Mutating a minibinder against a DUF4354 family protein

The target was a DUF4354 family protein from Morganellaceae.

Target sequence: MKKLLLGLLLCSVGFGAVADWKYSEKVDEMRGTTQYFASLAPEKDNEGVAITLIAEGYNNKEAYNFHFSLNGAEFDCKVGDICSGLMKADNGEIKELLFELDKTNQLLGFVIGMRNFATELSGAKILYIELPILGKGMMQFKYEPNKLKWSM

Starting binder: MRYRDGDPEAVRRLARKLYRYYRRKYPDKGEAIRRTLDAVVSAQPGRSLEDLLRFSDEALAAIAALQ

This is the structural model for those sequences.
Amino acid sequence: MKKLLLGLLLCSVGFGAVADWKYSEKVDEMRGTTQYFASLAPEKDNEGVAITLIAEGYNNKEAYNFHFSLNGAEFDCKVGDICSGLMKADNGEIKELLFELDKTNQLLGFVIGMRNFATELSGAKILYIELPILGKGMMQFKYEPNKLKWSM
Amino acid sequence: MRYRDGDPEAVRRLARKLYRYYRRKYPDKGEAIRRTLDAVVSAQPGRSLEDLLRFSDEALAAIAALQ
């Protein structure tokens, strides 16, 4: 009976299921401040490589920095250096996306041009990011950013 | 928190890194300077016009020191 195959297709969790922002916080009791984090995974990994977008905010949940966290590979640029990639929001223009690699951690890239990046992110239904990955060339990642609940 | 408070030395470090990057990419020195200034200013969210002009001045000073 072929009814099981049809049932499996209908039970797909792919009904527009997309990664959503995951929120967390870190309290600095000495300074009386709270640091807020929001992370967004790509729609799917690309050949076992994933790049998580991380927004950093303070007490009023205003985003003030963005960075990339790379899993499954290393960025193809030198630690502490400026690295170049591409971004595209929806059907808009492909734009240069610069980031600075952490001084010691080849898995962390800090977005340069936060204002421009935040603008593209806040209006996007689909965001594409294409970044240099060691041994793999330029790799593309797709995000479906829901509205970040923070001010940007 | 590298660029959150507009620390002058952090701005100058970023300007030097960006200028070296753009000089490798663009033969025209003026274009490299222009792109460096734009990138430095764009790295400073929520800043007043006065702050952005100050960041531009810091970036220009850092570039001049590389000459």
């Amino acid at each position: 009976m072929k009814k099981l195959l049809l049932g499996l297709l209908l039970c797909s969790v792919g009904f527009g299921a997309v990664a959503d922002w995951k929120y967390s916080e870190k309290v600095d009791e000495m300074r009386g401040t709270t640091q807020y984090f929001a992370s967004l995974a790509p729609e799917k990994d690309n050949e076992g490589v994933a790049i998580t977008l991380i927004a950093e905010g303070y007490n009023n949940k205003e985003a003030y920095n963005f960075h990339f966290s790379l899993n499954g590979a290393e960025f193809d640029c030198k630690v502490g250096d400026i690295c170049s990639g591409l971004m595209k929001a929806d059907n808009g223009e492909i734009k240069e996306l610069l980031f600075e690699l952490d001084k010691t951690n080849q898995l962390l890239g800090f977005v340069i041009g936060m204002r421009n990046f935040a603008t593209e992110l806040s209006g996007a239904k689909i965001l594409y990011i294409e970044l240099p990955i060691l041994g793999k060339g330029m790799m593309q990642f797709k995000y479906e950013p829901n509205k970040l609940k923070w001010s940007m | 928190m590298r660029y959150r408070d507009g620390d002058p030395e952090a701005v100058r470090r970023l300007a030097r890194k960006l200028y070296r990057y753009y000089r490798r990419k663009y033969p025209d020195k003026g274009e490299a300077i222009r792109r460096t200034l734009d990138a430095v200013v764009s790295a400073q969210p929520g800043r007043s016009l006065e702050d952005l002009l100050r960041f531009s001045d810091e970036a220009l000073a850092a570039i001049a020191a590389l000459q």

All structures and effects on binding here were computed predictions, not measurements.

The first trial put glutamine in place of the binder's Arg2 and arginine in place of Lys17. Both old residues formed salt bridges with the target's Glu100, and they packed on its Phe110 and Ile82 respectively. The pair was expected to leave binding as it was, and was not kept. Gln2 only grazed Glu100, but Arg17 preserved the salt bridge and packing, as suits a swap between positive side chains.

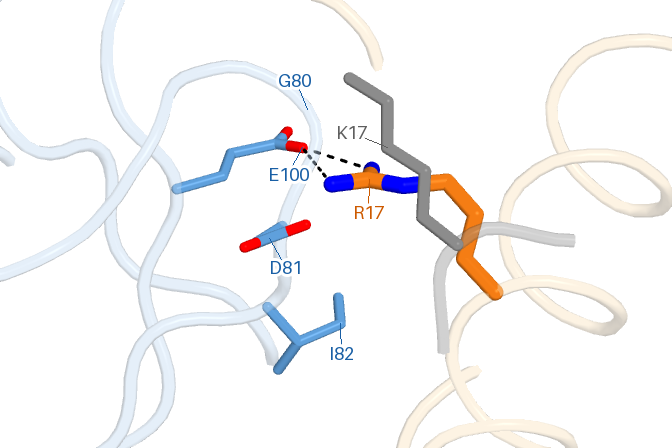
Arginine in place of Lys17 near the target's Gly80, Ile82 and Glu100, with the old side chain gray, the new one orange and target residues blue. Here and below, any dashes link polar atoms that lie close in one sampled model; the text goes by what most predictions agree on, which may be fewer bonds.

Trial 2 put phenylalanine in place of Arg2, arginine in place of Leu18 and tyrosine in place of Arg24. Arg2 paired with the target's Glu100, Leu18 rested on its Ile82, and Arg24 had no lasting contact. The model suggested looser binding. It could not place this variant reliably, though a charge facing hydrophobic Ile82 was one plausible problem.

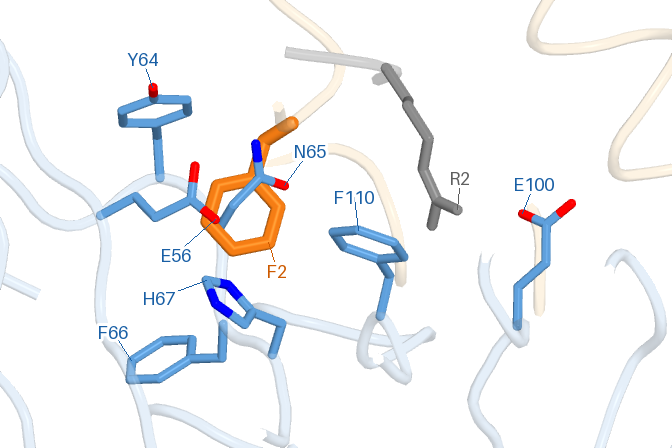
Phenylalanine in place of Arg2, laid onto the earlier pose near the target's Asn65, Glu100 and Phe110.

Next came proline in place of Ser42, which brushed the target's Gly113 to Arg115, and phenylalanine in place of Leu52, which made no steady contact. Predicted binding stayed put, so the starting design remained the running best. Neither new residue engaged the target appreciably, which probably explained the indifference.

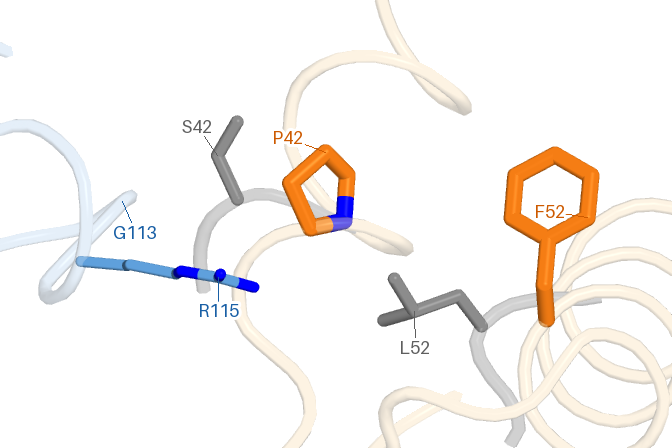
Proline in place of Ser42 and phenylalanine in place of Leu52, with the target's Gly113 and Arg115.

Trial 4 put serine in place of Ala43, a second-helix residue in faint contact with the target's Ile112 to Met114. The variant was predicted to bind tighter and became the running best. Ser43 hydrogen-bonded to the backbone of the target's Gly113, and the binder's Leu18 gained packing on Ile112. A small hydroxyl likely suited this loop because it could bond to exposed backbone without crowding it.

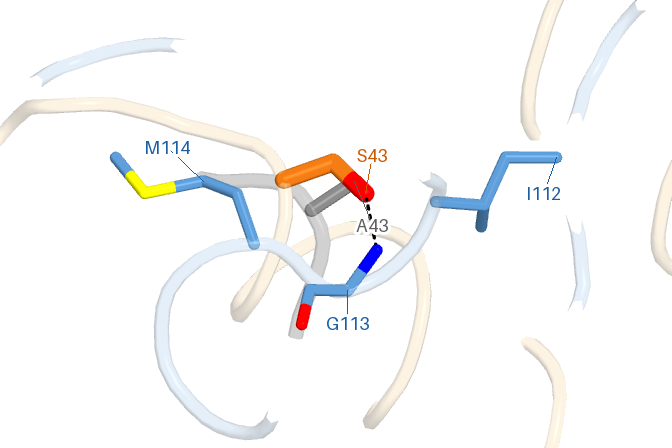
Serine in place of Ala43 beside the target's Ile112, Gly113 and Met114.

Trial 5 combined lysine in place of Leu18, which lay against the target's Ile82 and Ile112, with asparagine in place of Pro45, then only skimming its Tyr64 and Arg115. In the model this was a strongly affinity-reducing change. No trustworthy pose emerged. Burying a charge against two isoleucines would be costly, although losing the proline might also have mattered.

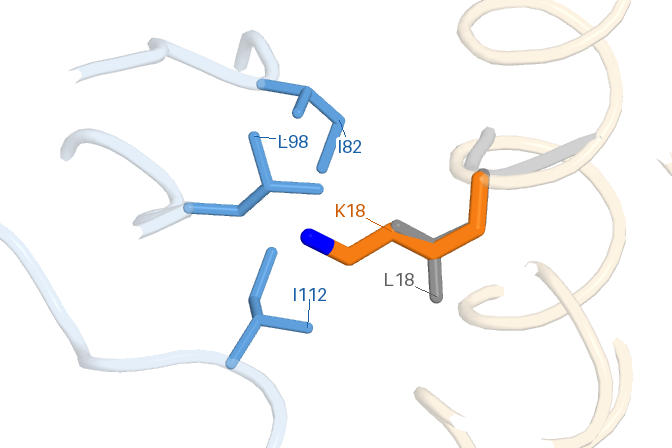
Lysine in place of Leu18, laid onto the earlier pose near the target's Ile82, Leu98 and Ile112.

Trial 6 put glutamine in place of Ala39, which scarcely reached the target's Ile112 and Gly113, and methionine in place of Gln44, whose backbone bonded to its Arg115. The predicted outcome was a large gain in binding, and both mutations were kept. Gln39 hydrogen-bonded to the target's Asn116, Met44 retained the backbone bond, and the binder's Ser42 gained bonds to the backbone of Gly113, Arg115 and Asn116. This network probably drove the gain, though neither mutation could be credited alone.

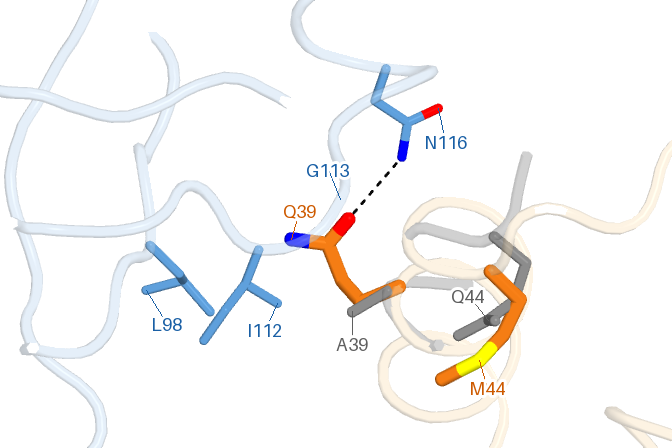
Glutamine in place of Ala39 and methionine in place of Gln44, with the target's Ile112, Gly113 and Asn116.

Trial 7 put alanine in place of Arg2, tyrosine in place of Arg4 and lysine in place of Gln39. Arg2 now packed on the target's Asn65 and Phe110, Arg4 on its Tyr58, and Gln39 bonded to its Asn116. Together they were expected to weaken binding. Ala2 lost contact, Tyr4 bonded to Glu100 while the binder's Tyr3 let go of it, and Lys39 traded Asn116 for packing on the target's Leu98. The losses seemingly outweighed the replacements.

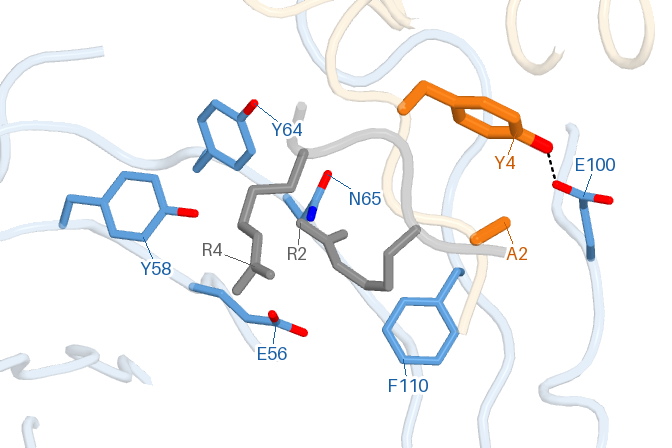
Alanine in place of Arg2 and tyrosine in place of Arg4 near the target's Tyr58, Asn65, Glu100 and Phe110.

Then came isoleucine in place of Gln39 and glycine in place of Met44, the residues bonded to the target's Asn116 and Arg115. The modeled complex suggested looser binding than the running best. Gly44 kept the backbone bond, while Ile39 packed on the target's Ile112 but had no polar group for Asn116. That missing bond, or glycine's flexibility, could have been responsible.

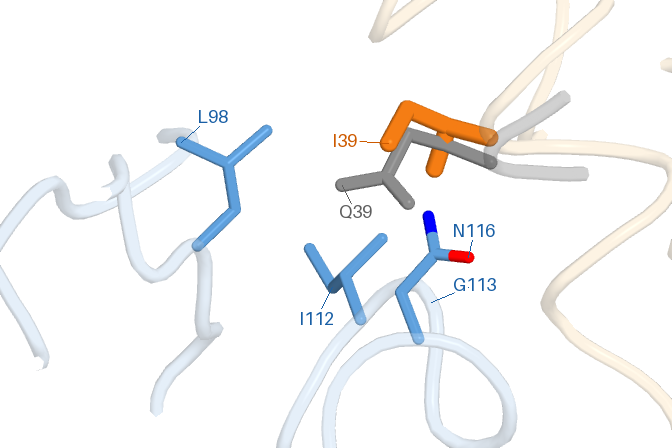
Isoleucine in place of Gln39 near the target's Leu98, Ile112 and Asn116.

Trial 9 put prolines in place of Met1 and Arg2, and arginine in place of Tyr3. Met1 had no stable partner, Arg2 lay on the target's Asn65 and Phe110, and Tyr3 bonded to its Glu100. Predicted binding went up, and all three were carried forward. Both prolines packed on Phe110, and although Arg3 made no steady contact, the binder's Arg4 now reached Glu100 and the backbone of Val111. Prolines stack well on aromatic rings and may also have stiffened this tail.

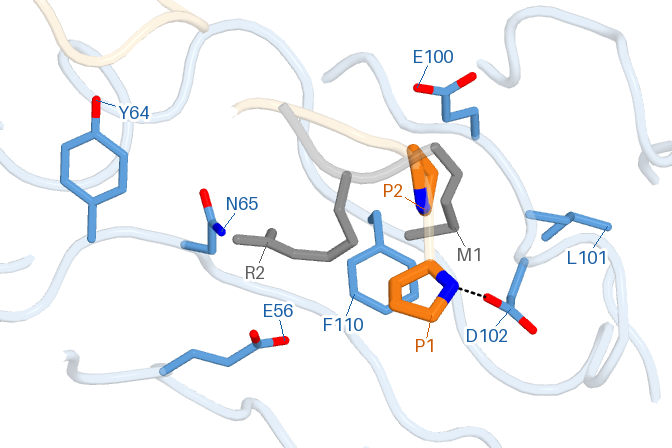
Prolines in place of Met1 and Arg2 near the target's Asn65, Glu100 and Phe110.

Trial 10 put histidine in place of Pro1, which touched the target's Phe110, and methionine in place of Tyr21. That first-helix tyrosine packed on the target's Ile82, Glu96 and Leu98 and hydrogen-bonded to its Ser84 and Glu96. The variant was predicted to bind much more weakly. His1 still met Phe110, while Met21 kept the hydrophobic contacts but neither hydrogen bond, making it the likelier cause.

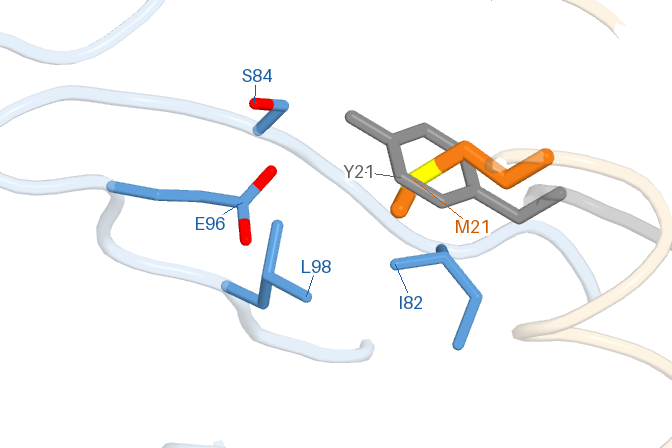
Methionine in place of Tyr21 among the target's Ile82, Ser84, Glu96 and Leu98.

Trial 11 put isoleucine in place of Arg4, lysine in place of Arg13 and tryptophan in place of Arg47. The first two arginines formed salt bridges with the target's Glu100, and the third sat against its like-charged Arg115. The change was computed to reduce affinity. Trp47 packed on Arg115 without the repulsion, but Ile4 and Lys13 both lost contact, probably leaving Glu100 short of partners.

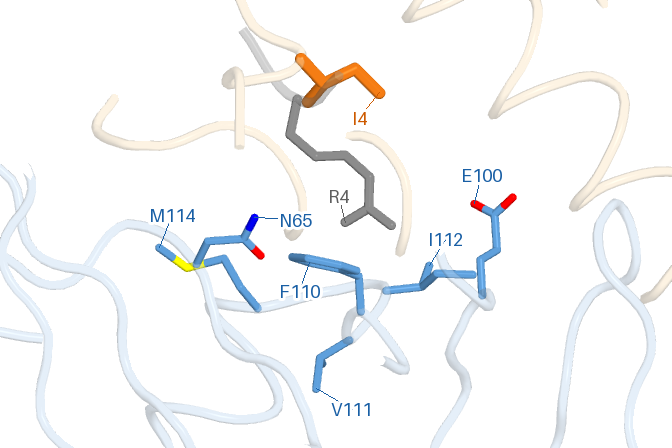
Isoleucine in place of Arg4 near the target's Glu100, Phe110 and Val111.

Trial 12 tested only valine in place of Tyr21, the residue spanning the target's Ile82, Ser84, Glu96 and Leu98. The modeled outcome was a loss of binding. Val21 reached just Ile82, apparently too short to cover the patch and with no hydroxyl to offer.

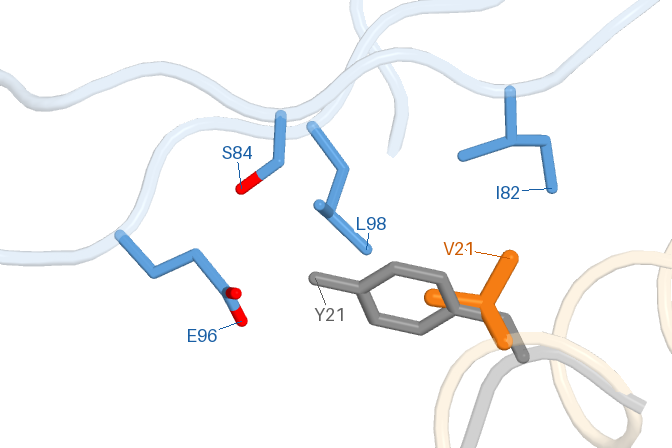
Valine in place of Tyr21 among the target's Ile82, Ser84, Glu96 and Leu98.

Trial 13 put aspartate in place of the same Tyr21, with its hydrogen bonds to the target's Ser84 and Glu96. This was expected to weaken binding sharply. Asp21 also touched only Ile82, and bringing a negative charge near Glu96 and a hydrophobic surface likely compounded the lost reach.

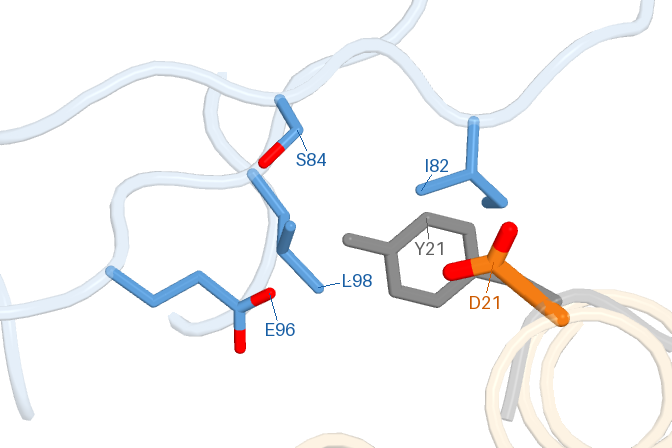
Aspartate in place of Tyr21 among the target's Ile82, Ser84, Glu96 and Leu98.

Trial 14 put tyrosine in place of Arg4 and alanine in place of Lys17. Both formed salt bridges with the target's Glu100; Arg4 also bonded to its Val111 backbone, and Lys17 packed on its Ile82. The model suggested tighter binding, making this the running best. Tyr4 hydrogen-bonded to Glu100 and packed on Phe110, while Ala17 still touched Ile82. With the binder's Arg13 still pairing with Glu100, the other charges may have been dispensable. Tyr4 had appeared in trial 7's predicted loss, so its value could depend on the accompanying mutations.

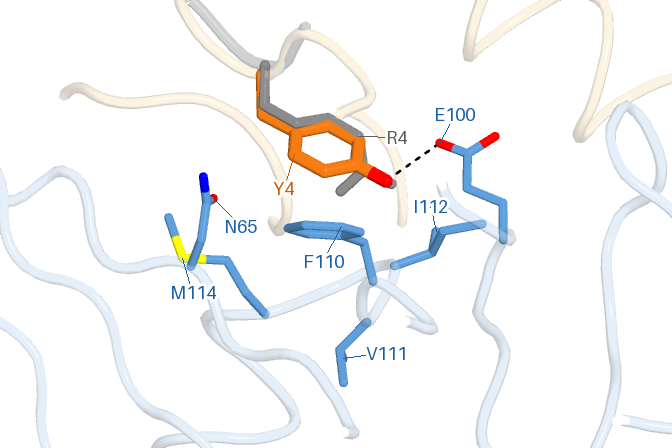
Tyrosine in place of Arg4 near the target's Glu100, Phe110 and Val111.

Trial 15 put arginine in place of Pro2, which packed on the target's Glu100 and Phe110, and alanine in place of Lys25, the salt-bridge partner of its Glu96. Predicted binding went down steeply. Neither replacement held a contact, and the binder shifted, losing the Glu100 bonds of Tyr4 and Arg13. Since earlier designs had accommodated Arg2, the missing Lys25 was a reasonable suspect, though it was not tested alone.

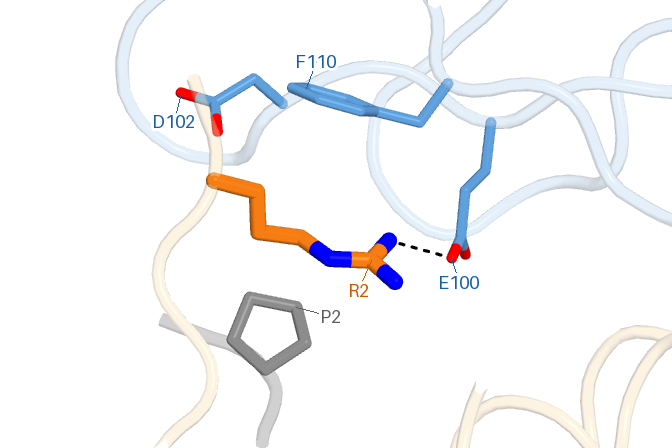
Arginine in place of Pro2, with the old binder laid onto the new pose, near the target's Glu100, Asp102 and Phe110.

Trial 16 put arginine in place of Tyr21, on the target's Ile82 patch, and alanine in place of Ser42, which bonded along its Gly113 to Asn116 stretch. The variant was predicted to bind more weakly. Arg21 mimicked tyrosine fairly well, packing on Ile82 and Leu98, bonding to Ser84 and pairing with Glu96. Ala42 kept its backbone bonds but lost those of the hydroxyl, and the binder's Asp38 and Gln39 released Asn116. That unraveling was perhaps the larger cost.

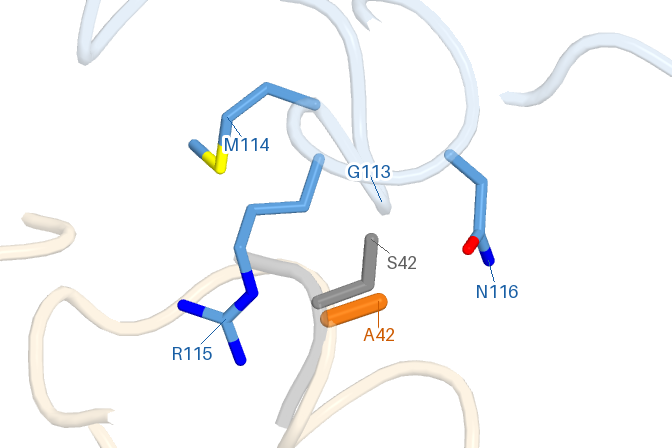
Alanine in place of Ser42 beside the target's Gly113, Met114, Arg115 and Asn116.

Trial 17 put tyrosine in place of Ala17 and tryptophan in place of Leu18. Both old residues touched the target's Ile82, and Leu18 also its Ile112. The computed effect was a severe reduction in affinity. The pose became uncertain, possibly because two bulky rings overfilled the space.

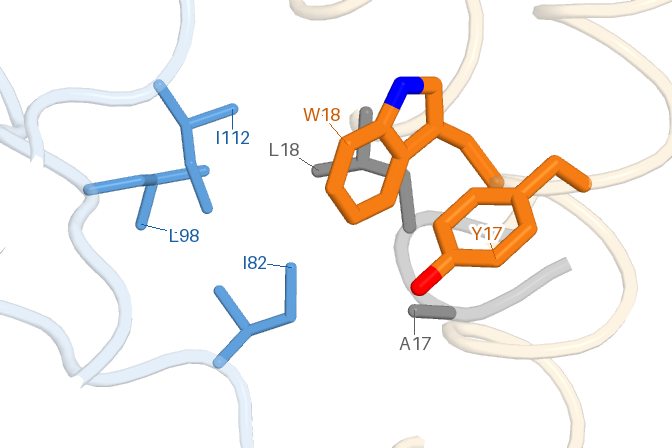
Tyrosine in place of Ala17 and tryptophan in place of Leu18, laid onto the earlier pose near the target's Ile82, Leu98 and Ile112.

Trial 18 put asparagine in place of Leu14, which packed on the target's Ile112. The predicted outcome was a large loss of binding. Asn14 made no lasting contact, and the binder's Arg13 lost its salt bridge to Glu100. A polar amide was presumably a poor partner for isoleucine.

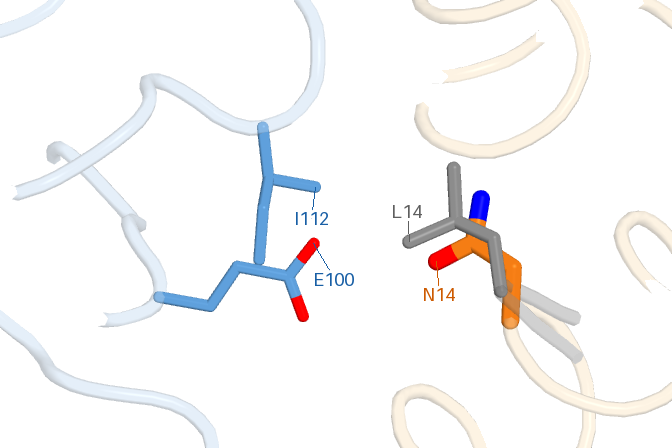
Asparagine in place of Leu14 near the target's Glu100 and Ile112.

The best design overall came from trial 14. It carried Pro1, Pro2, Arg3, Tyr4, Ala17, Gln39, Ser43 and Met44, and was predicted to bind far better than the start, with a confidently modeled interface.

Final binder: PPRYDGDPEAVRRLARALYRYYRRKYPDKGEAIRRTLDQVVSSMPGRSLEDLLRFSDEALAAIAALQ

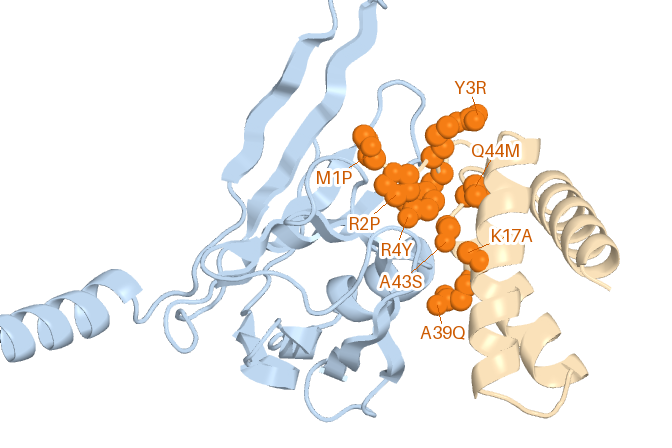
The final complex, with the target pale blue, the binder pale orange and side chains that differ from the start as orange spheres.

The predictions favored a hydrophobic center, with the binder's Leu14 and Leu18 covering the target's Ile112 and Ile82, and Tyr21 supplying both a ring for Ile82 and Leu98 and a hydroxyl for Ser84 and Glu96. Around it, they favored polar side chains, Gln39, Ser42 and Ser43, bonding to the target's Gly113 to Asn116. The preferred tail set Pro1, Pro2 and Tyr4 against the target's Phe110, while Arg13 and Lys25 paired with its Glu100 and Glu96.

They disfavored asparagine at binder position 14 and short or acidic residues at 21. Less certainly, since these mutations came in groups, they argued against charge or bulk at 18, removing the Ser42 hydroxyl or the Lys25 charge, and leaving the target's Glu100 without partners.